The target was a transcriptional antiterminator from Gammaproteobacteria, or possibly one domain of it. Its binding site ran along a helix that was acidic toward one end and more hydrophobic toward the other, flanked by a strand and a loop. The binder was a helical minibinder of 63 residues.

Target sequence: MMPVQPLSCDLHDYIEIACLYSYALKLTLTDSTVINAVAIDTKTSNKQEFIVVKDVKVESGKPEWTDNEHSLVEIPLKSLDKIEALSLNAKFGVIKF

Starting binder: SPEEPKRLRARYRSRLRGVRNDAKALERAFAEILAEDPNLPPDVREFLSDIFEYLVRKARRQQ

In silico complex, binder last:
């Protein structure tokens, strides 16, 4: 069984498309946290990439940033296991990391 | 080959990202790509257009 490959350039591009069109996303994190949020932007800080989202709603897990549903939340891409596009006619369905 | 669209996307995306902080340079680079390769497959062209629009929007916000 082949090991999972590192994040490709294609995955980053789809995240940017999600931000361009403000997709509603379901994000599953590597700690099993599941949230719903709207894609806003990408950000790079200290050679680490983040997705910036708004309107975060927790479906399950123990989120450390739950009190700011109107605030922007930065999620490191390294912490993502899966992103699902919830918006109708999205240009991708599911991205696994 | 199923990898051809990925290679085309990667090649031209690299050029756009190389000037991602300058909206005018992005506009020139995208126009040059379309002129140099007028037979881009439609799905590749649409993908590059989306990345271009995102990068221009981001560059203009930072300028």
């Amino acid at each position: 069984m082949m090991p999972v490959q590192p994040l490709s350039c294609d995955l980053h591009d789809y995240i940017e498309i999600a931000c361009l069109y403000s997709y509603a996303l379901k994000l599953t994190l590597t700690d099993s946290t599941v949230i719903n949020a709207v894609a806003i932007d990408t950000k790079t800080s200290n050679k680490q990439e983040f997705i910036v989202v708004k309107d975060v709603k927790v479906e399950s897990g123990k989120p450390e940033w739950t009190d700011n549903e109107h605030s922007l939340v930065e999620i490191p891409l390294k912490s993502l296991d899966k992103i699902e596009a919830l918006s109708l006619n999205a240009k991708f369905g599911v991205i696994k990391f | 080959s199923p990898e051809e669209p990925k290679r085309l996307r990667a090649r031209y995306r690299s050029r756009l990202r190389g000037v991602r902080n300058d909206a005018k340079a992005l506009e020139r680079a995208f126009a040059e790509i379309l002129a140099e390769d007028p037979n881009l497959p439609p799905d590749v062209r649409e993908f590059l257009s989306d990345i271009f629009e995102y990068l221009v929007r981001k560059a203009r916000r930072q300028q």

In the starting complex, arginines on the binder's first helix faced target D10, D13 and E16. The binder's third helix lay across target I17, L20 and Y21, reaching the target's strand at D41 and T42 and its loop at K91. All structures and binding effects described here were computed, and none was measured by experiment. Each variant was made from, and compared with, the best design so far, called the template.

## Variant 1: D50->W

Binder D50, on the third helix, lay against target I17, L20 and Y21, hydrogen-bonded to that tyrosine and formed a salt bridge with target K91. Replacing it with tryptophan was predicted to be strongly deleterious, and the starting design remained the template. The variant could not be placed reliably on the target, so its contacts were unknown. The large indole probably fitted poorly where a small carboxylate had satisfied a hydroxyl and a positive charge.

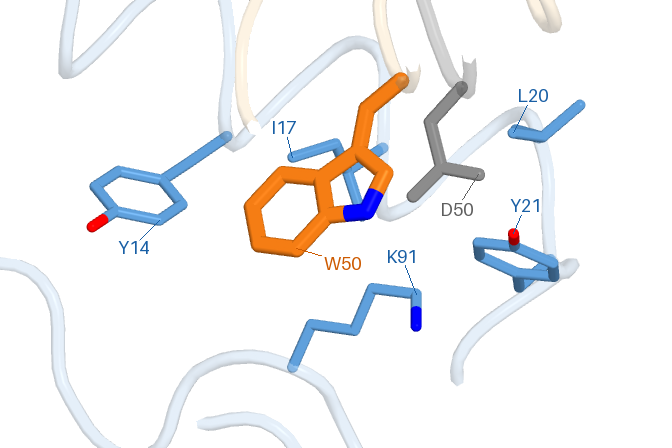
Binder edit D50->W, with the old side chain in gray, the new one in orange, and target Y14, I17, L20, Y21 and K91 in blue. In every panel, a dashed line is a polar contact in that particular model; the text goes by what most predictions agree on, which may be fewer bonds.

## Variant 2: E53->L

One turn along the same helix, binder E53 rested on target L20 with no partner for its charge. Leucine here was predicted to be beneficial, and the variant became the template. L53 kept the contact with target L20, while binder D50 now also packed against target K91. A nonpolar side chain plausibly made a better neighbor for the target's leucine, and shedding a negative charge may also have helped near an acidic site.

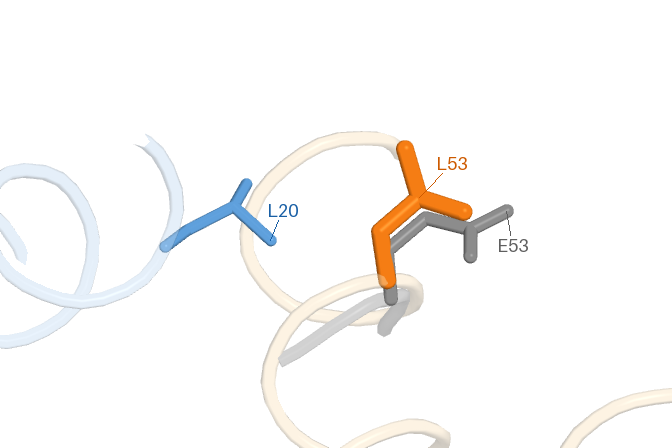
Binder edit E53->L beside target L20.

## Variant 3: R57->Y

Binder R57, farther along the third helix, donated hydrogen bonds to the backbone of target C19 and L20. The predicted effect of tyrosine was strongly deleterious, and the edit was dropped. Y57 found no lasting contact with the target. The lost hydrogen bonds were not necessarily the cause, since a broad, rigid ring may simply have been hard to accommodate at the end of the target helix.

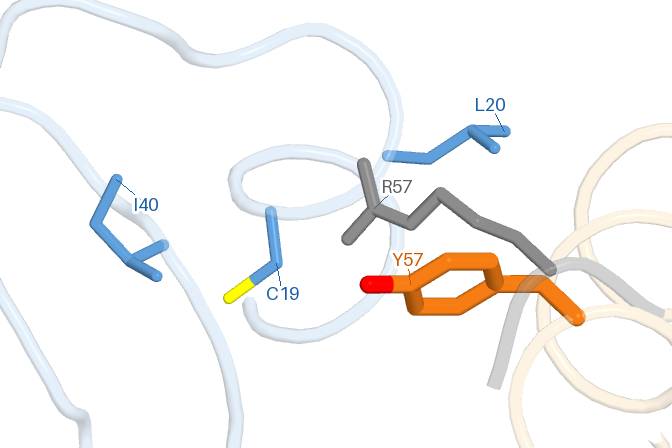
Binder edit R57->Y with target C19, L20 and I40.

## Variant 4: I51->Y

Binder I51, in the middle of the third helix, sat against target D13. Its exchange for tyrosine was predicted to be highly deleterious, so isoleucine stayed. No dependable binding geometry emerged for this variant. A likely explanation was that the space between the binder and target helices suited a compact side chain and could not take a phenol ring.

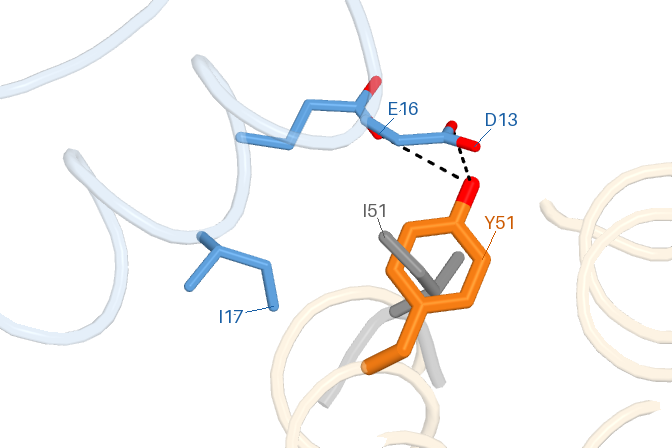
Binder edit I51->Y with target D13, E16 and I17.

## Variant 5: K58->R

Toward the end of the third helix, binder K58 formed a salt bridge with target D41 and a hydrogen bond to the backbone of target T42. Arginine was predicted to be neutral and was not adopted. R58 only grazed those residues, and binder D50 no longer packed against target K91. That these contacts could loosen without evident cost suggested that they contributed little on balance.

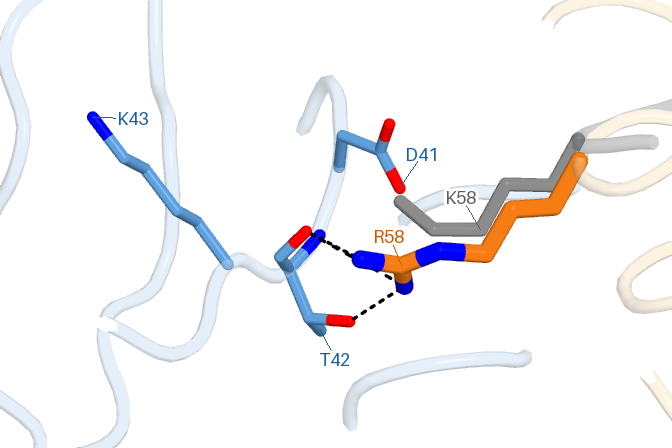
Binder edit K58->R near target D41, T42 and K43.

## Variant 6: A23->P

Binder A23 belonged to the second helix and had no persistent contact with the target. The change to proline was predicted to be neutral, leaving the template as it was. P23 likewise stayed clear of the target. Proline often disrupts helices but is commonly tolerated in their first turn, which may have been its situation here.

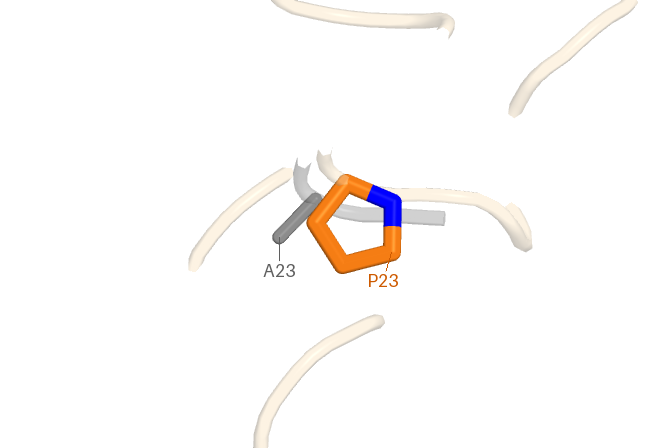
Binder edit A23->P, with no target residue near enough to be drawn.

## Variant 7: L53->I

The template's L53, which leaned on target L20, was replaced by its isomer isoleucine. This edit was predicted to be deleterious, and leucine was retained. I53 still met target L20, but binder D50 lost its packing against target I17 and K91. Hydrophobicity alone was apparently not enough. Isoleucine branches next to the backbone and favors helices less than leucine does, so it may have shifted the neighboring turn.

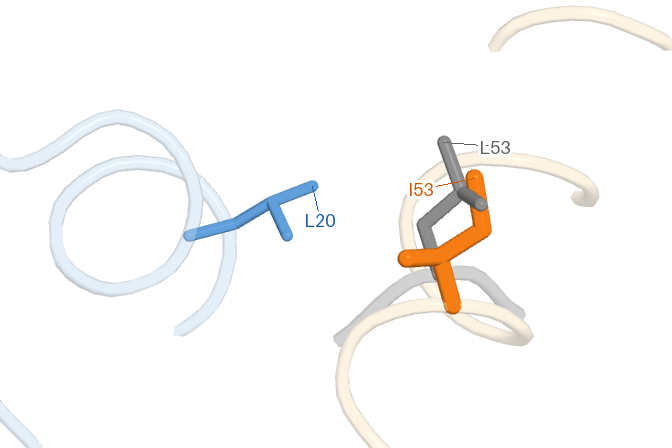
Binder edit L53->I next to target L20.

## Variant 8: F47->H

Binder F47, early in the third helix, laid its ring against target D13 and I17. Histidine in its place was predicted to be strongly beneficial, and the edit joined E53->L in the new template.

H47 hydrogen-bonded to target D13 and packed against both that residue and target Y14. Elsewhere, binder R9 regained the salt bridge to target D10 seen in the starting design, while binder D50 stopped packing on target K91. The gain probably came from giving the target's carboxylate a polar partner. Phenylalanine had covered the charge without offering a hydrogen bond, whereas imidazole supplied a donor and still presented a flat ring.

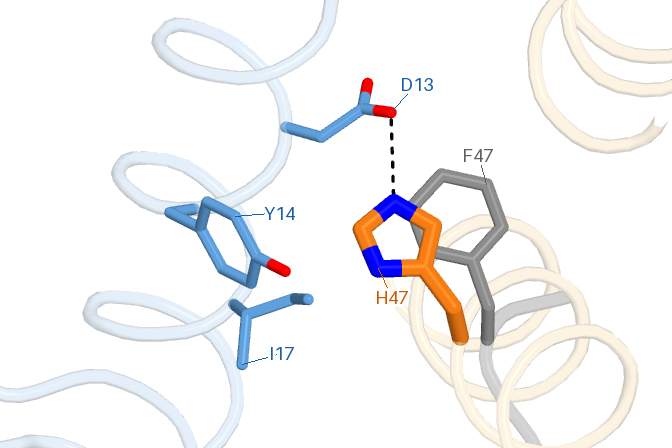
Binder edit F47->H with target D13, Y14 and I17.

## Variant 9: F52->Y

Although binder F52 was on the third helix, it did not steadily engage the target. Adding a hydroxyl to make tyrosine had a neutral predicted effect and was not carried forward. Y52 also remained outside the interface, which presumably explained why so conservative an edit mattered little.

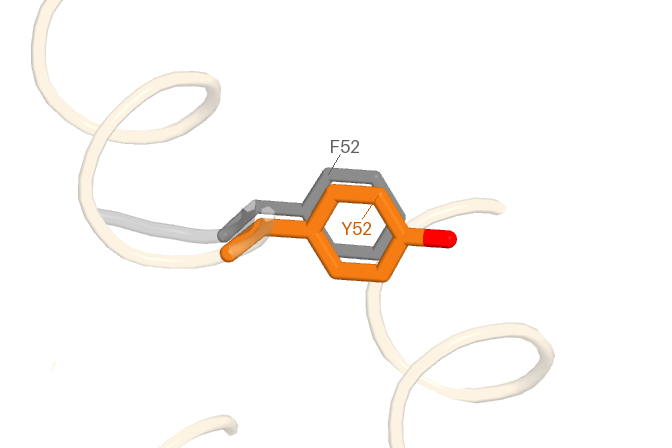
Binder edit F52->Y, with no target residue within drawing distance.

## Variant 10: K58->R with H47 present

In the template containing H47, binder K58 still paired with target D41 and bonded to the backbone of target T42. Arginine was again predicted to be neutral, and lysine stayed. This time R58 merely brushed target T42. The agreement between the two backgrounds suggested that the lysine's exact geometry was dispensable, though neither variant tested the need for a positive charge.

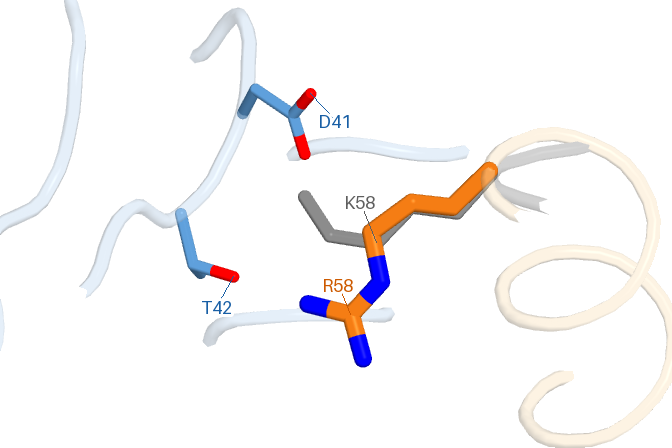
Binder edit K58->R beside target D41 and T42.

## Variant 11: R17->K

From the first helix, binder R17 formed salt bridges with target D13 and E16. Lysine was predicted to be a neutral replacement, and the template kept arginine. K17 held on to target E16 but no longer paired with target D13. That aspartate had other partners in binder R13 and H47, which may have made the loss easy to absorb.

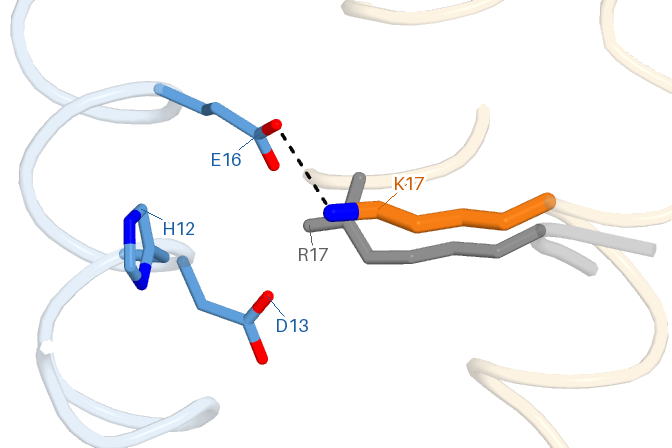
Binder edit R17->K with target H12, D13 and E16.

## Variant 12: L53->R

Binder L53, the nonpolar neighbor of target L20, was changed to positively charged arginine. The prediction was neutral, so the template did not change. R53 still lay along target L20 and added a hydrogen bond to target Y21. Its methylene groups probably stood in for leucine. Taken together, the variants here suggested a preference for a side chain that could cover target L20 without a negative charge or a branch next to the backbone.

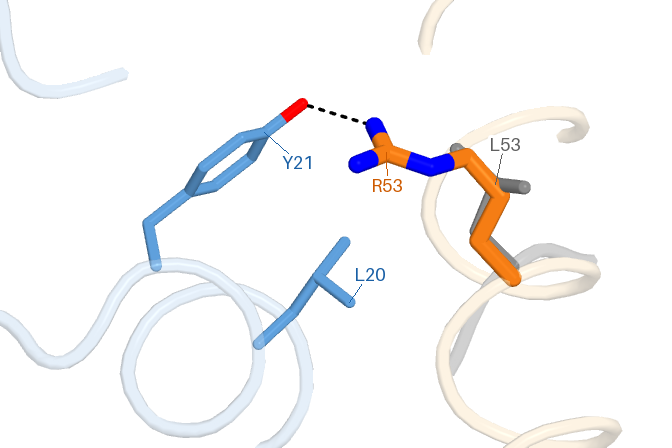
Binder edit L53->R beside target L20 and Y21.

## Variant 13: I51->M

In this template, binder I51 touched both D13 and I17 of the target. Methionine was predicted to be deleterious and was discarded. M51 kept the contact with target D13 but lost target I17, and binder Y54 ceased to pack on target C19. As with tyrosine, a longer side chain seemed to fit less well than isoleucine, perhaps because it disturbed the seating of the third helix.

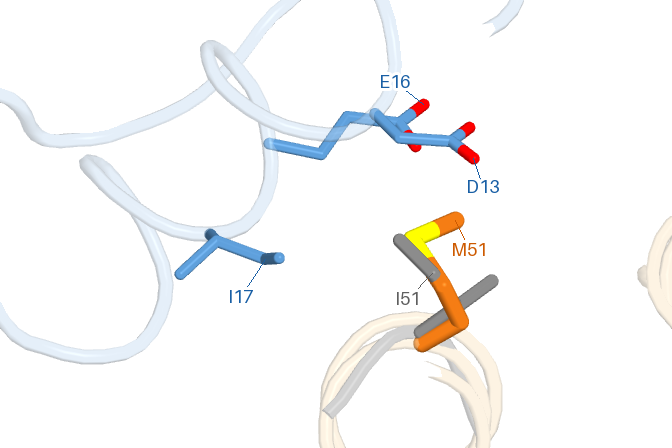
Binder edit I51->M near target D13, E16 and I17.

## Variant 14: Y54->H

Binder Y54 spanned the target's helix and strand, with its ring against E16, C19 and L20 and hydrogen bonds to D41 and T42. Histidine was predicted to be strongly deleterious, and tyrosine was kept. H54 retained only the packing on target E16, although binder R57 gained contact with target L20. The smaller ring was probably too short to reach the strand and too polar to replace tyrosine on the hydrophobic patch.

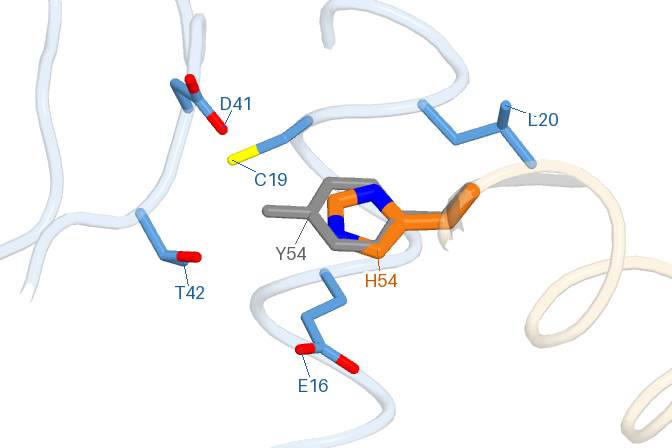
Binder edit Y54->H with target E16, C19, L20, D41 and T42.

## Variant 15: Y54->L

Binder Y54, with its packing on the target helix and its bonds to target D41 and T42, was next exchanged for leucine. A large deleterious effect was predicted, and the template stood. L54 touched target E16 and L20 but missed target C19 and the strand. Binder K58 gained a salt bridge to target E16, while binder R13 lost its bridge to target D10. Packing was also lost between binder H47 and target D13, and between binder D50 and target L20. With both a polar ring and an aliphatic group falling short, the position appeared to need tyrosine's combination of surface, reach and hydroxyl.

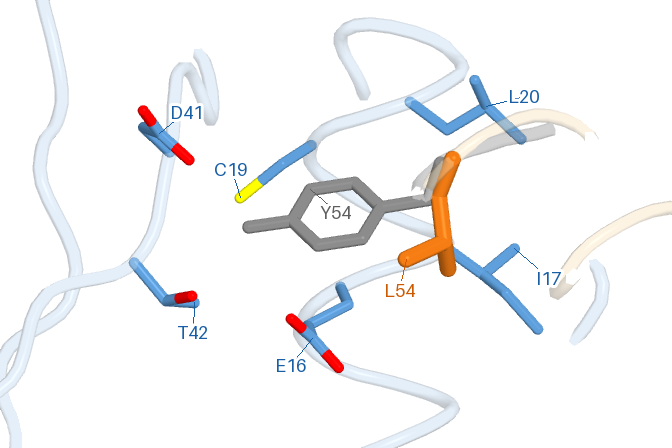
Binder edit Y54->L with target E16, I17, C19, L20, D41 and T42.

## Variant 16: R57->L

Binder R57 in the current template hydrogen-bonded to the backbone of target C19. Substituting leucine was predicted to be neutral, and arginine remained. L57 could not make that bond and only skimmed target L20. The backbone bond therefore seemed expendable, which pointed to the ring's bulk or shape as the likelier trouble with tyrosine at this position.

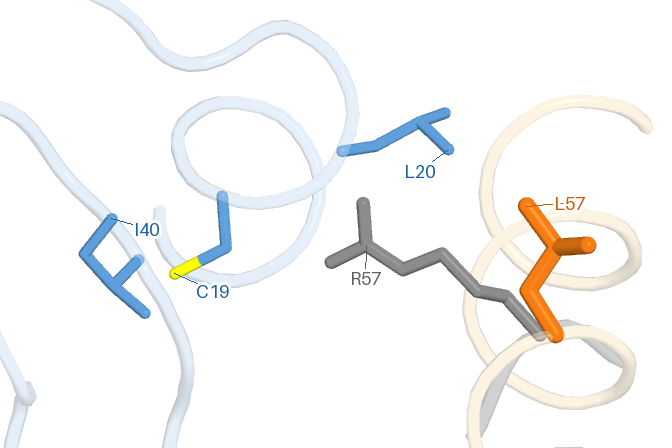
Binder edit R57->L near target C19, L20 and I40.

## Variant 17: D50->F

Binder D50 still nestled against target I17, L20 and Y21, with its hydrogen bond to that tyrosine and its salt bridge to target K91. Phenylalanine was predicted to be strongly deleterious and was rejected. F50 packed against all of these target residues but formed neither polar interaction, and binder I51 lost touch with target I17. Together with the tryptophan variant, this suggested that aromatic bulk could not replace a small, well-paired carboxylate, even in partly hydrophobic surroundings.

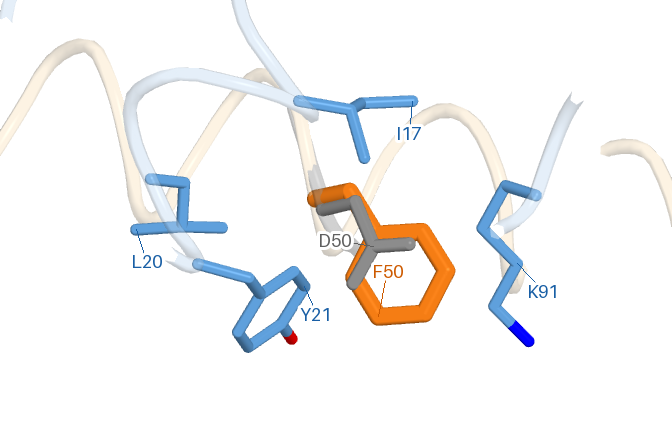
Binder edit D50->F with target I17, L20, Y21 and K91.

## The resulting design

The best design overall was variant 8, carrying F47->H + E53->L. Relative to the starting binder, the pair was predicted to be strongly beneficial, and the interface was modelled with confidence.

Final binder: SPEEPKRLRARYRSRLRGVRNDAKALERAFAEILAEDPNLPPDVREHLSDIFLYLVRKARRQQ

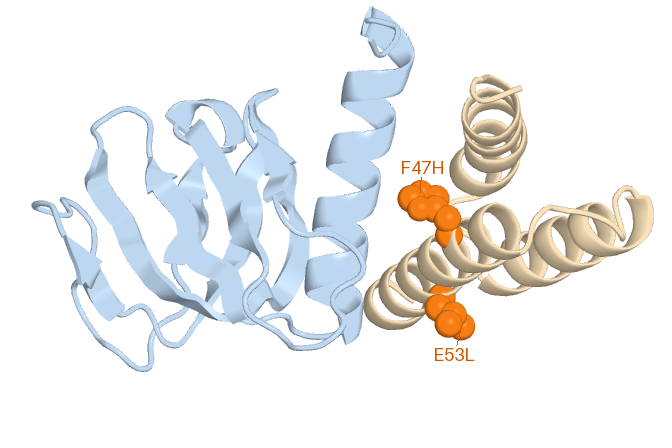
The whole final complex, with the target in pale blue, the binder in pale orange and the side chains changed by F47->H + E53->L as orange spheres.

## What the target wanted from a binder

The predictions favored an interface centered on binder positions 47, 50, 51 and 54, along one face of the third helix. Position 47 did best with a ring able to hydrogen-bond to target D13, and position 50 with a small acid paired to target Y21 and K91. Compact isoleucine was preferred at 51, against target D13 and I17. At 54 the preference was for tyrosine, which covered the target helix while bonding to target D41 and T42.

Around this center, the predictions allowed more freedom. Leucine or arginine served at binder positions 53 and 57, and lysine or arginine at 17 and 58. Binder R9, R13, E46 and R61 complemented charges on the target, but their importance was not tested.

The predictions disfavored aromatic rings at binder position 50, longer side chains at 51, glutamate or isoleucine at 53, smaller substitutes for tyrosine at 54, and tyrosine at 57. More broadly, they favored giving the target's central polar groups hydrogen-bonding or charged partners over covering them with hydrocarbon alone.